# A helical minibinder against a bacterial DUF4242 protein

The starting design is an 89-residue minibinder that lays its second and third helices against a bacterial DUF4242 domain-containing protein. Structures and binding effects alike are predicted by computer here, and none has been measured at the bench.

The target sequence: MAKFLVVHPVGKELTLEKATPVAKAVKAGSAVDAYWVRSWYAREEGKLYCEWDGEDAESVRQVLTEAAPDFPTEGVYKIEMMFSSEDFR

The starting design: NNKAAALLSMSDEELREKVRSYVEMIYRFVAQQGMESPEEVEAALKKLLAKLGIERYSDEDVRELAEAIFLGSEEAPELFLRFIRKYAQ

The two are predicted to dock like this:
Amino acid sequence: MAKFLVVHPVGKELTLEKATPVAKAVKAGSAVDAYWVRSWYAREEGKLYCEWDGEDAESVRQVLTEAAPDFPTEGVYKIEMMFSSEDFR
Amino acid sequence: NNKAAALLSMSDEELREKVRSYVEMIYRFVAQQGMESPEEVEAALKKLLAKLGIERYSDEDVRELAEAIFLGSEEAPELFLRFIRKYAQ
Repeated sequence: MAKFLVVHPVGKELTLEKATPVAKAVKAGSAVDAYWVRSWYAREEGKLYCEWDGEDAESVRQVLTEAAPDFPTEGVYKIEMMFSSEDFR
Repeated sequence: NNKAAALLSMSDEELREKVRSYVEMIYRFVAQQGMESPEEVEAALKKLLAKLGIERYSDEDVRELAEAIFLGSEEAPELFLRFIRKYAQ
């Protein structure tokens, strides 16, 4: 299992109301080999950043394609390293 | 199918390690989704089995395996190994 960052160019007008049906579909389409964890919306950049766990990027893309075929995706990026300020006391 | 054929071509040691990996993946998914019933685990397990090319099995056997996973039984990896050997043919 690896961690992935997925970027969606959703524009500056995303609201919770508009996001809810897509989020529900993605959660329902999530599976053992690729599942959505959480998201961050940057309104001024018009981008939604999603954290995923998955076996590989293709597994993540497959869930997205099936669950949200019309939802724009800029990229699926494997996270090779993660570290925290707490690790650098 | 290619994934079922790959499983059947593994040595006993390789297959046991792969099964342990699958059980760990399922545990992570169950925790992430907040699953509260063996029925939810069974549904997730069936999706995984389908991706592995294992689509024909008894209802009793898949339910037993899902319940063992839901309860966190130490027997779950051995049950899954037996399930694969029985149904991946």

The binder sits over a target loop, S30 to D33, and the strand that follows. On helix 2, M25 lies against target M1, V32, D33 and E55, I26 meets V32, F29 covers S30, A31, V32 and Y35, and Q32 reaches Y35 and V37. On helix 3, L48 touches target V32 and K51 forms a salt bridge with D33.

Each candidate makes substitutions in the binder and is compared with the working design, the best version so far.

## Around the target's V32

Is I26→H/L48→H deleterious to binding? Both original residues rest hydrophobic side chains on target V32. No, the pair is predicted to be advantageous, and this candidate becomes the working design.

Both histidines keep that contact, and binder Q32 gains a hydrogen bond to the backbone of target W36. The rings may cover the valine while offering polar edges to water, but neither substitution can be credited alone.

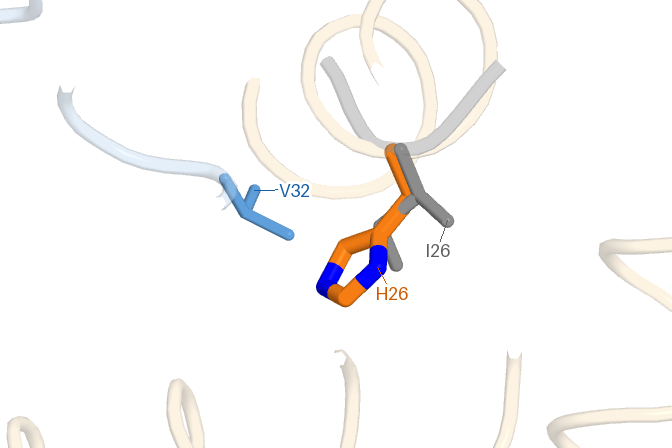
I26→H beside target V32, with the old side chain in gray, the new one in orange and the target in blue. These views use one predicted model apiece and draw its polar contacts as dashes; the discussion ignores those that don't recur across predictions.

Does A44→N retain, exceed or fall short of the working design's binding? This helix 3 alanine only grazes target V32. It falls short in the prediction.

Asparagine makes the same faint contact, so the contacts leave the loss unexplained. One possibility is that it supports a helix less well than alanine does.

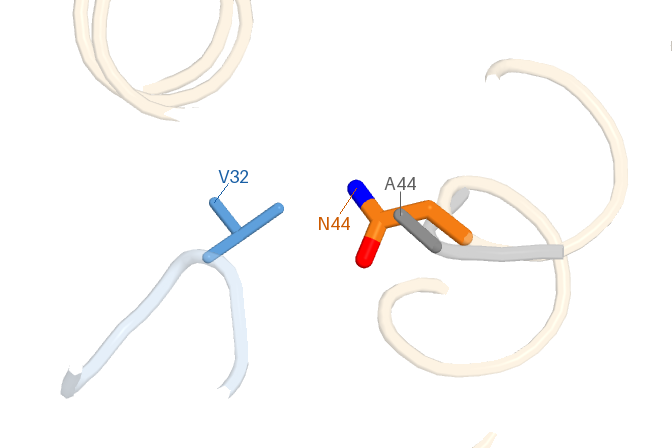
A44→N near target V32.

What's the binding verdict on F29→M/A44→E? F29 spans target S30, A31, V32 and Y35, while A44 skims V32. Unfavorable: predicted binding is much weaker.

Methionine loses S30, and glutamate only brushes target A31 and V32. Despite new contacts elsewhere, binder M25 leaves target D33 and E55, and the hydrogen bond to W36 disappears. Losing the ring or putting a charge beside a hydrophobic patch could each contribute.

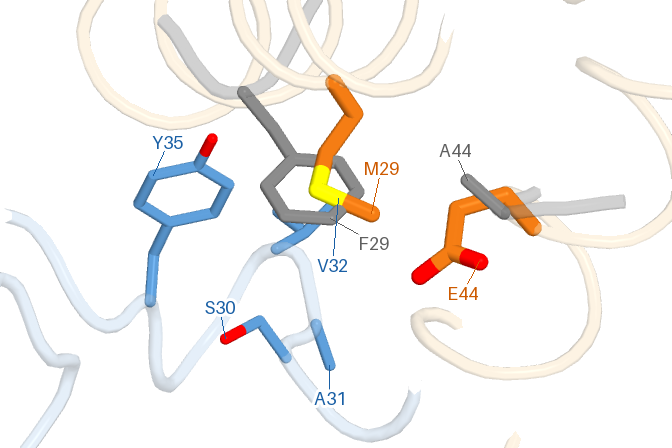
F29→M/A44→E with target S30, A31, V32 and Y35.

Is F29→L deleterious on its own? The phenylalanine ring bridges the target's loop and Y35. Yes, the predicted loss is large.

Leucine keeps target S30 and A31 but lets go of V32 and Y35. The binder settles differently, with its Y22 engaging target E55 as M25 withdraws from D33 and E55. Hydrophobicity alone seems insufficient here without the broad, flat ring.

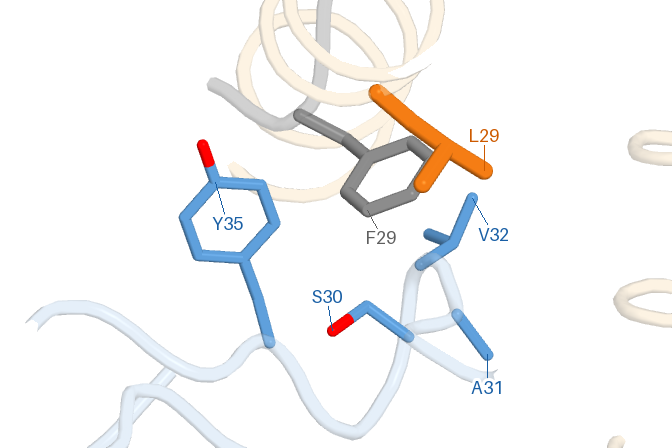
F29→L with target S30, A31, V32 and Y35.

## Along the rim of the interface

Does Q32→V/Q33→D hold, raise or lower binding? Binder Q32 lies against target Y35 and hydrogen-bonds to the W36 backbone, while Q33 lightly touches K27 and S30. Predicted binding falls far short of the working design's.

The new aspartate forms a salt bridge with target K27, and binder R28 leans onto Y35. Valine, however, hardly reaches Y35 and has no side-chain group for hydrogen bonding. That may be the cost, though both new residues are also poorer helix formers than glutamine.

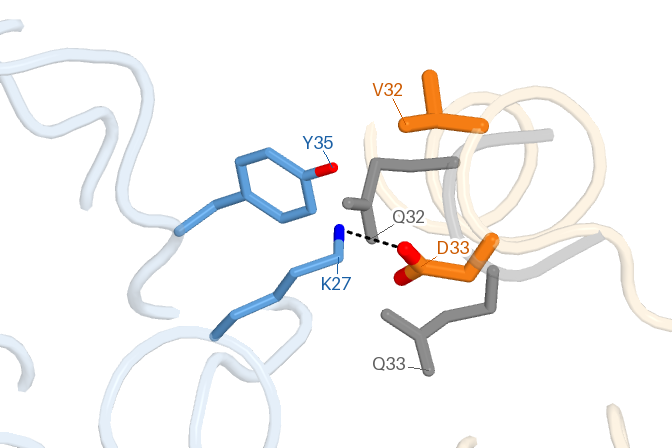
Q32→V/Q33→D with target K27 and Y35, the old binder overlaid on the new pose.

What's the verdict on K47→R? This helix 3 lysine makes glancing contact with target A28 through A31. Indifferent: no real change is predicted, and lysine stays.

Arginine hydrogen-bonds to the backbone of target G29 and S30. At an exposed edge, such bonds may do little more than replace those made with water.

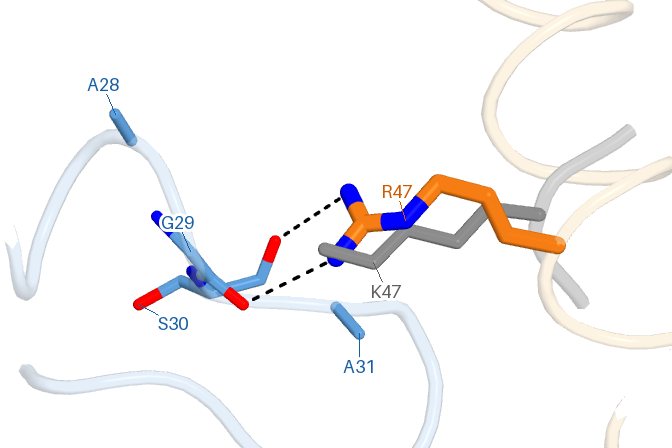
K47→R beside target A28, G29, S30 and A31.

Does K51→M harm binding? The lysine both lies against target D33 and pairs with its charge. Yes, it is predicted to be deleterious.

Methionine preserves the contact but cannot make the salt bridge. Since the two side chains are similar in length, the missing positive charge is the likely cause.

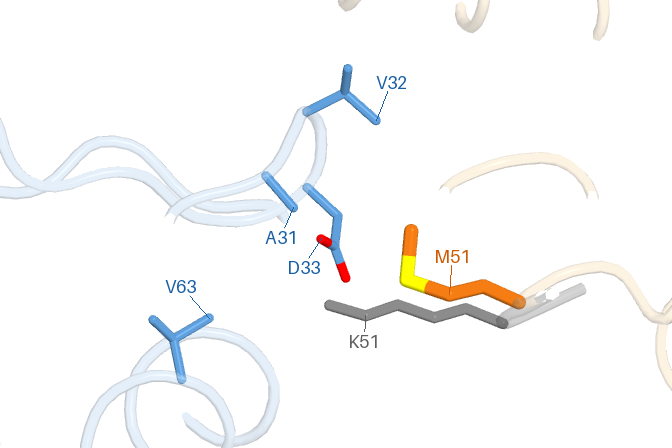
K51→M with target A31, V32, D33 and V63.

## Across helices 2 and 3

How does F29→Q compare with the working design? The original ring rests on target S30, A31, V32 and Y35. It falls well short, with a large predicted loss.

Glutamine trades that packing for a hydrogen bond to the S30 backbone. Binder M25 moves from target D33 and E55 toward Y35, and the bond to W36 is lost. A polar contact apparently cannot pay for uncovering this surface.

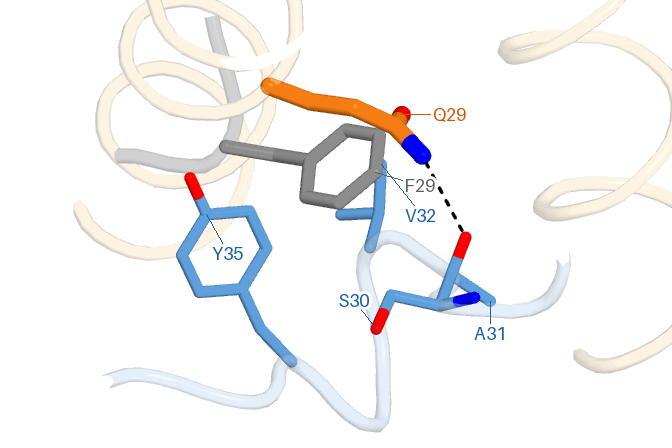
F29→Q with target S30, A31, V32 and Y35.

What's the binding verdict on Y22→I/F29→L? Y22 brushes target E55, and F29 covers the loop and Y35. Unfavorable: computed binding is much weaker.

Isoleucine just reaches target V32, while leucine loses it. The binder repositions, gaining contacts with target K27 and Y35 but pulling M25 off D33 and E55. F29→L is costly by itself, so this says little about position 22.

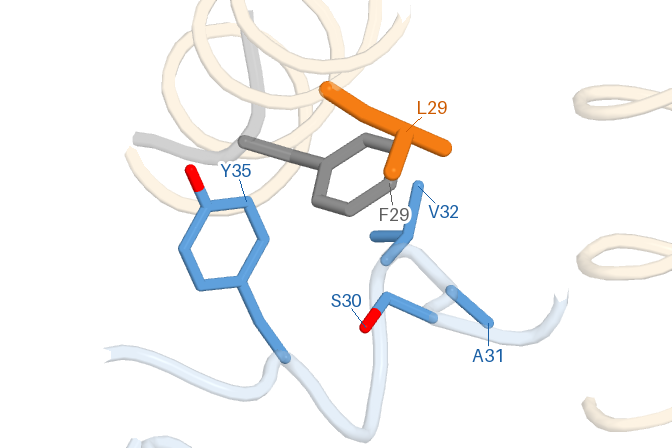
F29→L with target S30, A31, V32 and Y35.

Is V41→A deleterious? This helix 3 valine has no consistent contact with the target. No, it is predicted to be neutral, and valine is kept.

Alanine is likewise out of reach, so trimming this side chain probably leaves the interface undisturbed.

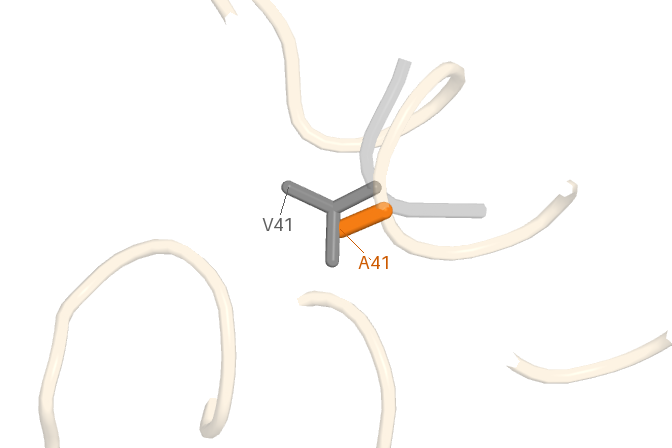
V41→A, with no target residue near enough to draw.

## Helix 2, the loop and the strand

Does S21→E/Q32→H retain, exceed or fall short of the current binding? S21 makes no lasting contact, while Q32 meets target Y35 and the W36 backbone. The prediction exceeds it, and both substitutions enter the working design.

Histidine keeps the hydrogen bond and packs against target V37 as well as Y35. Its ring may fit the strand better, but glutamate, though still clear of the target, could help by stabilizing the helix. Their contributions cannot be separated.

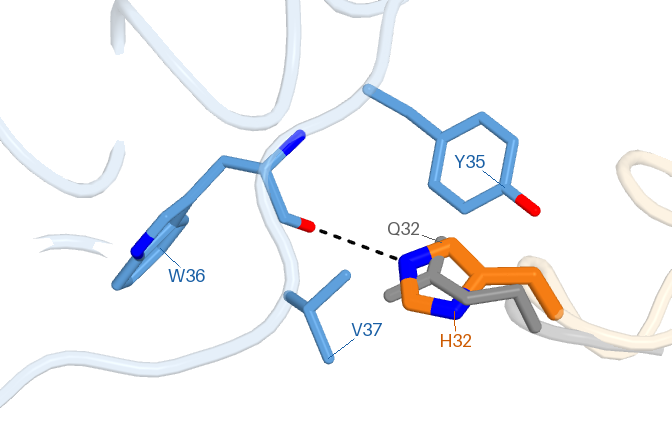
Q32→H against target Y35, W36 and V37.

What's the verdict on R28→D/F29→L? R28 skims target M1 and Y35, next to F29's footprint on the loop and Y35. Unfavorable: modelled binding drops sharply.

Aspartate only grazes Y35, and leucine loses S30. Binder K47 also gives up its contact with target A31 and a hydrogen bond it makes to the G29 backbone in the working design. The leucine could account for the drop, leaving the aspartate's effect uncertain.

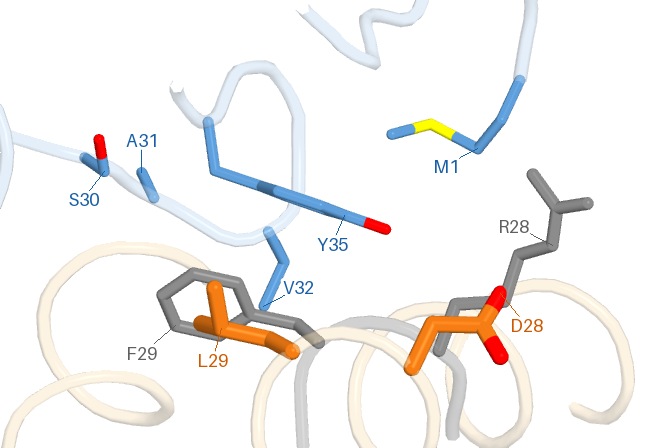
R28→D/F29→L with target M1, S30, A31, V32 and Y35.

Is M25→P/F29→Y deleterious? M25 touches target M1, V32, D33 and E55, and F29 covers the neighboring S30, A31, V32 and Y35. Yes, it is predicted to be severely so.

No reliable bound arrangement emerges, so there are no new contacts to interpret. Proline lacks the backbone NH that a helix needs and may disrupt helix 2. Whether tyrosine alone would be tolerated remains open.

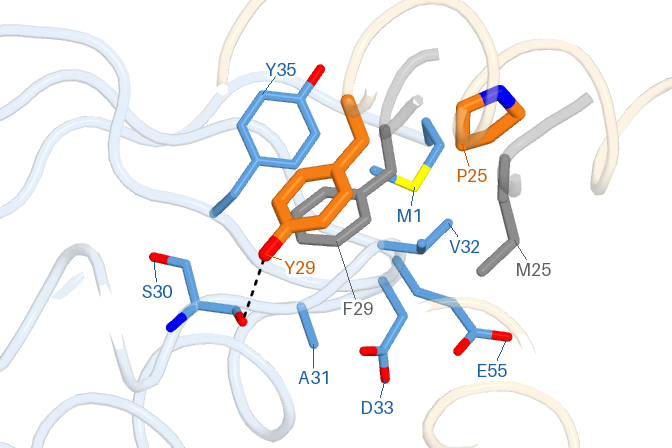
M25→P/F29→Y with target M1, the S30 to D33 loop, Y35 and E55.

Does H32→Y match, beat or trail the working design? The histidine contacts target Y35 and V37 and hydrogen-bonds to the W36 backbone. It roughly matches the predicted binding, so histidine stays.

Tyrosine keeps the hydrogen bond and lies against target K27, S30, Y35 and W36. It gives up V37, however, and binder K47 releases target G29 and A31. The gains and losses may simply cancel.

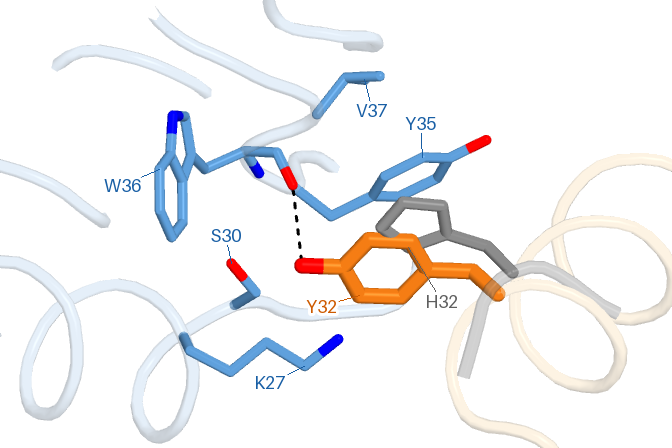
H32→Y with target K27, S30, Y35, W36 and V37.

What's the binding verdict on M25→N? Methionine stretches among target M1, V32, D33 and E55. Unfavorable: much weaker binding is expected.

Asparagine retains only M1, and a new contact between binder Q33 and target K27 does not compensate. The short, polar side chain probably cannot fill the space that methionine occupies.

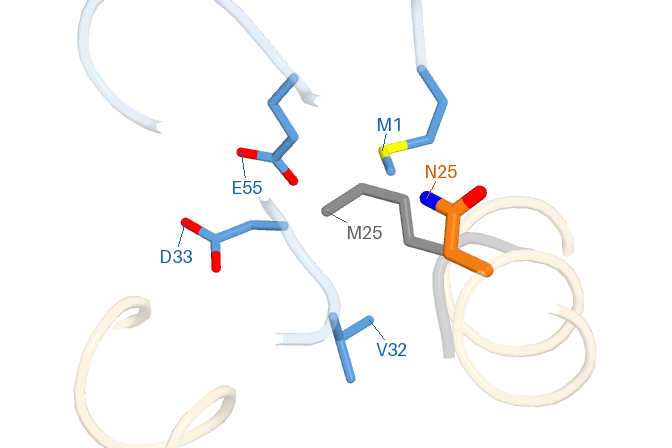
M25→N with target M1, V32, D33 and E55.

Is F29→L deleterious now that E21 and H32 are in place? Phenylalanine still covers target S30, A31, V32 and Y35. Yes, the predicted loss is again large.

Leucine holds all but S30 this time, while binder K47 loses target G29 and A31 and Q33 gains a hydrogen bond to the K27 backbone. Touching most of the same residues is apparently no substitute for covering them with a ring.

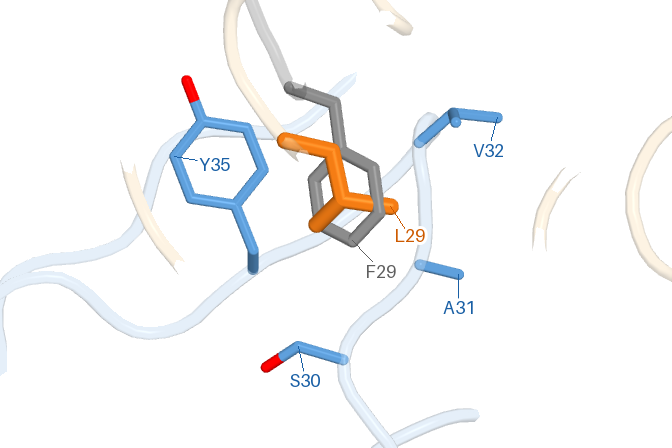
F29→L in the updated binder, with target S30, A31, V32 and Y35.

Where does F29→I stand against the working design? The residue being replaced links the target's S30 to V32 stretch with Y35. It falls far short in predicted binding.

Isoleucine keeps A31, V32 and Y35, but the binder sits differently. Its K3 and E21 find polar partners, while M25 loses target D33 and E55 and H32 loses the bond to W36. This suggests that the phenylalanine also helps position its neighbors.

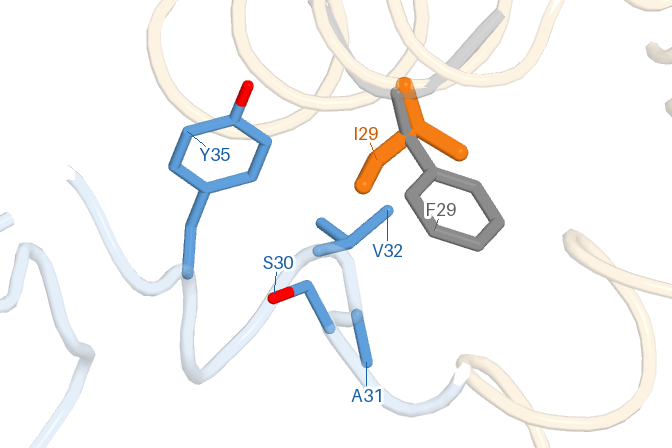
F29→I with target S30, A31, V32 and Y35, the old binder overlaid on the new pose.

## Helix 3 and the target's D33

What's the verdict on K51→R? Lysine rests against target D33 and forms a salt bridge with it. Favorable: predicted binding is stronger, and arginine joins the working design.

Arginine keeps both interactions, adds contact with target A31 and hydrogen-bonds to the S59 backbone. Elsewhere, binder K3 engages target D56 and S59, and K18 pairs with E55. The longer side chain and its broad guanidinium group probably let one residue serve both the aspartate and the nearby backbone.

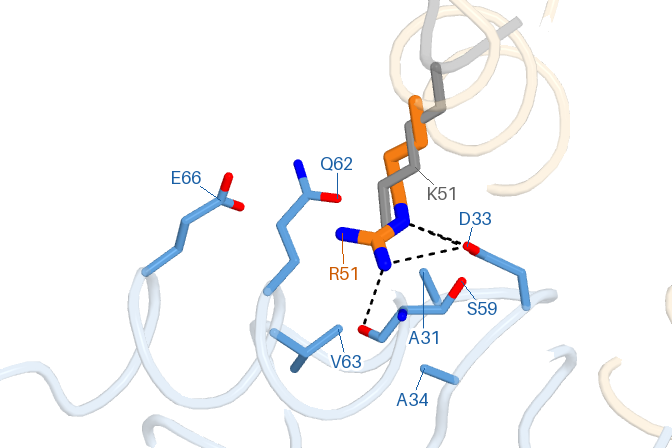
K51→R with target A31, D33, S59 and neighboring residues.

## What this target wants from a binder

The best design overall carries S21→E/I26→H/Q32→H/L48→H/K51→R. It is predicted to bind far better than the start, and its interface is modelled with confidence.

The final sequence: NNKAAALLSMSDEELREKVREYVEMHYRFVAHQGMESPEEVEAALKKHLARLGIERYSDEDVRELAEAIFLGSEEAPELFLRFIRKYAQ

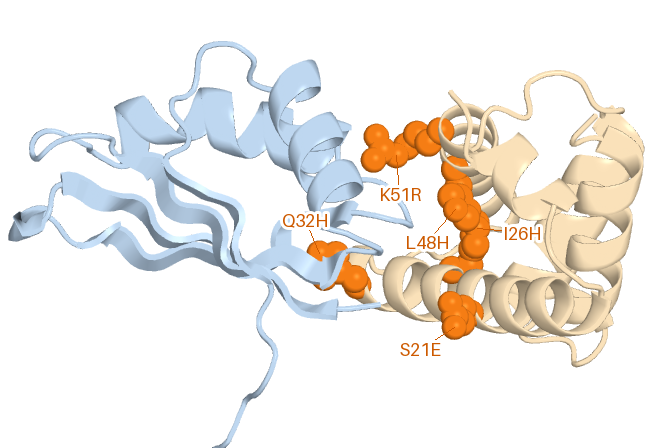
The final complex, with the target in pale blue, the binder in pale orange and the side chains changed from the start as orange spheres.

The predictions favor a hydrophobic center over the target's loop and Y35, with phenylalanine at binder position 29 and methionine at 25. Histidines at 26 and 48, tested only together, suit the flanks of target V32. Position 32 does well with histidine or tyrosine, which can lie along the strand and hydrogen-bond to the W36 backbone.

Around that center, the predictions favor a positive charge at 51 facing target D33, preferably arginine. Binder K3, K18 and R28 also pair with the target's acidic D53, E55 and D56 in the final model, though their value is not tested individually. Positions 41 and 47 tolerate the conservative changes tried.

The changes to avoid are aliphatic or amide replacements for F29, asparagine at 25 or 44, and loss of the charge at 51. Proline at 25 and the Q32→V/Q33→D pair also look risky, though the evidence comes only from double substitutions. In these predictions, new polar contacts at the rim do not make up for lost packing at the center.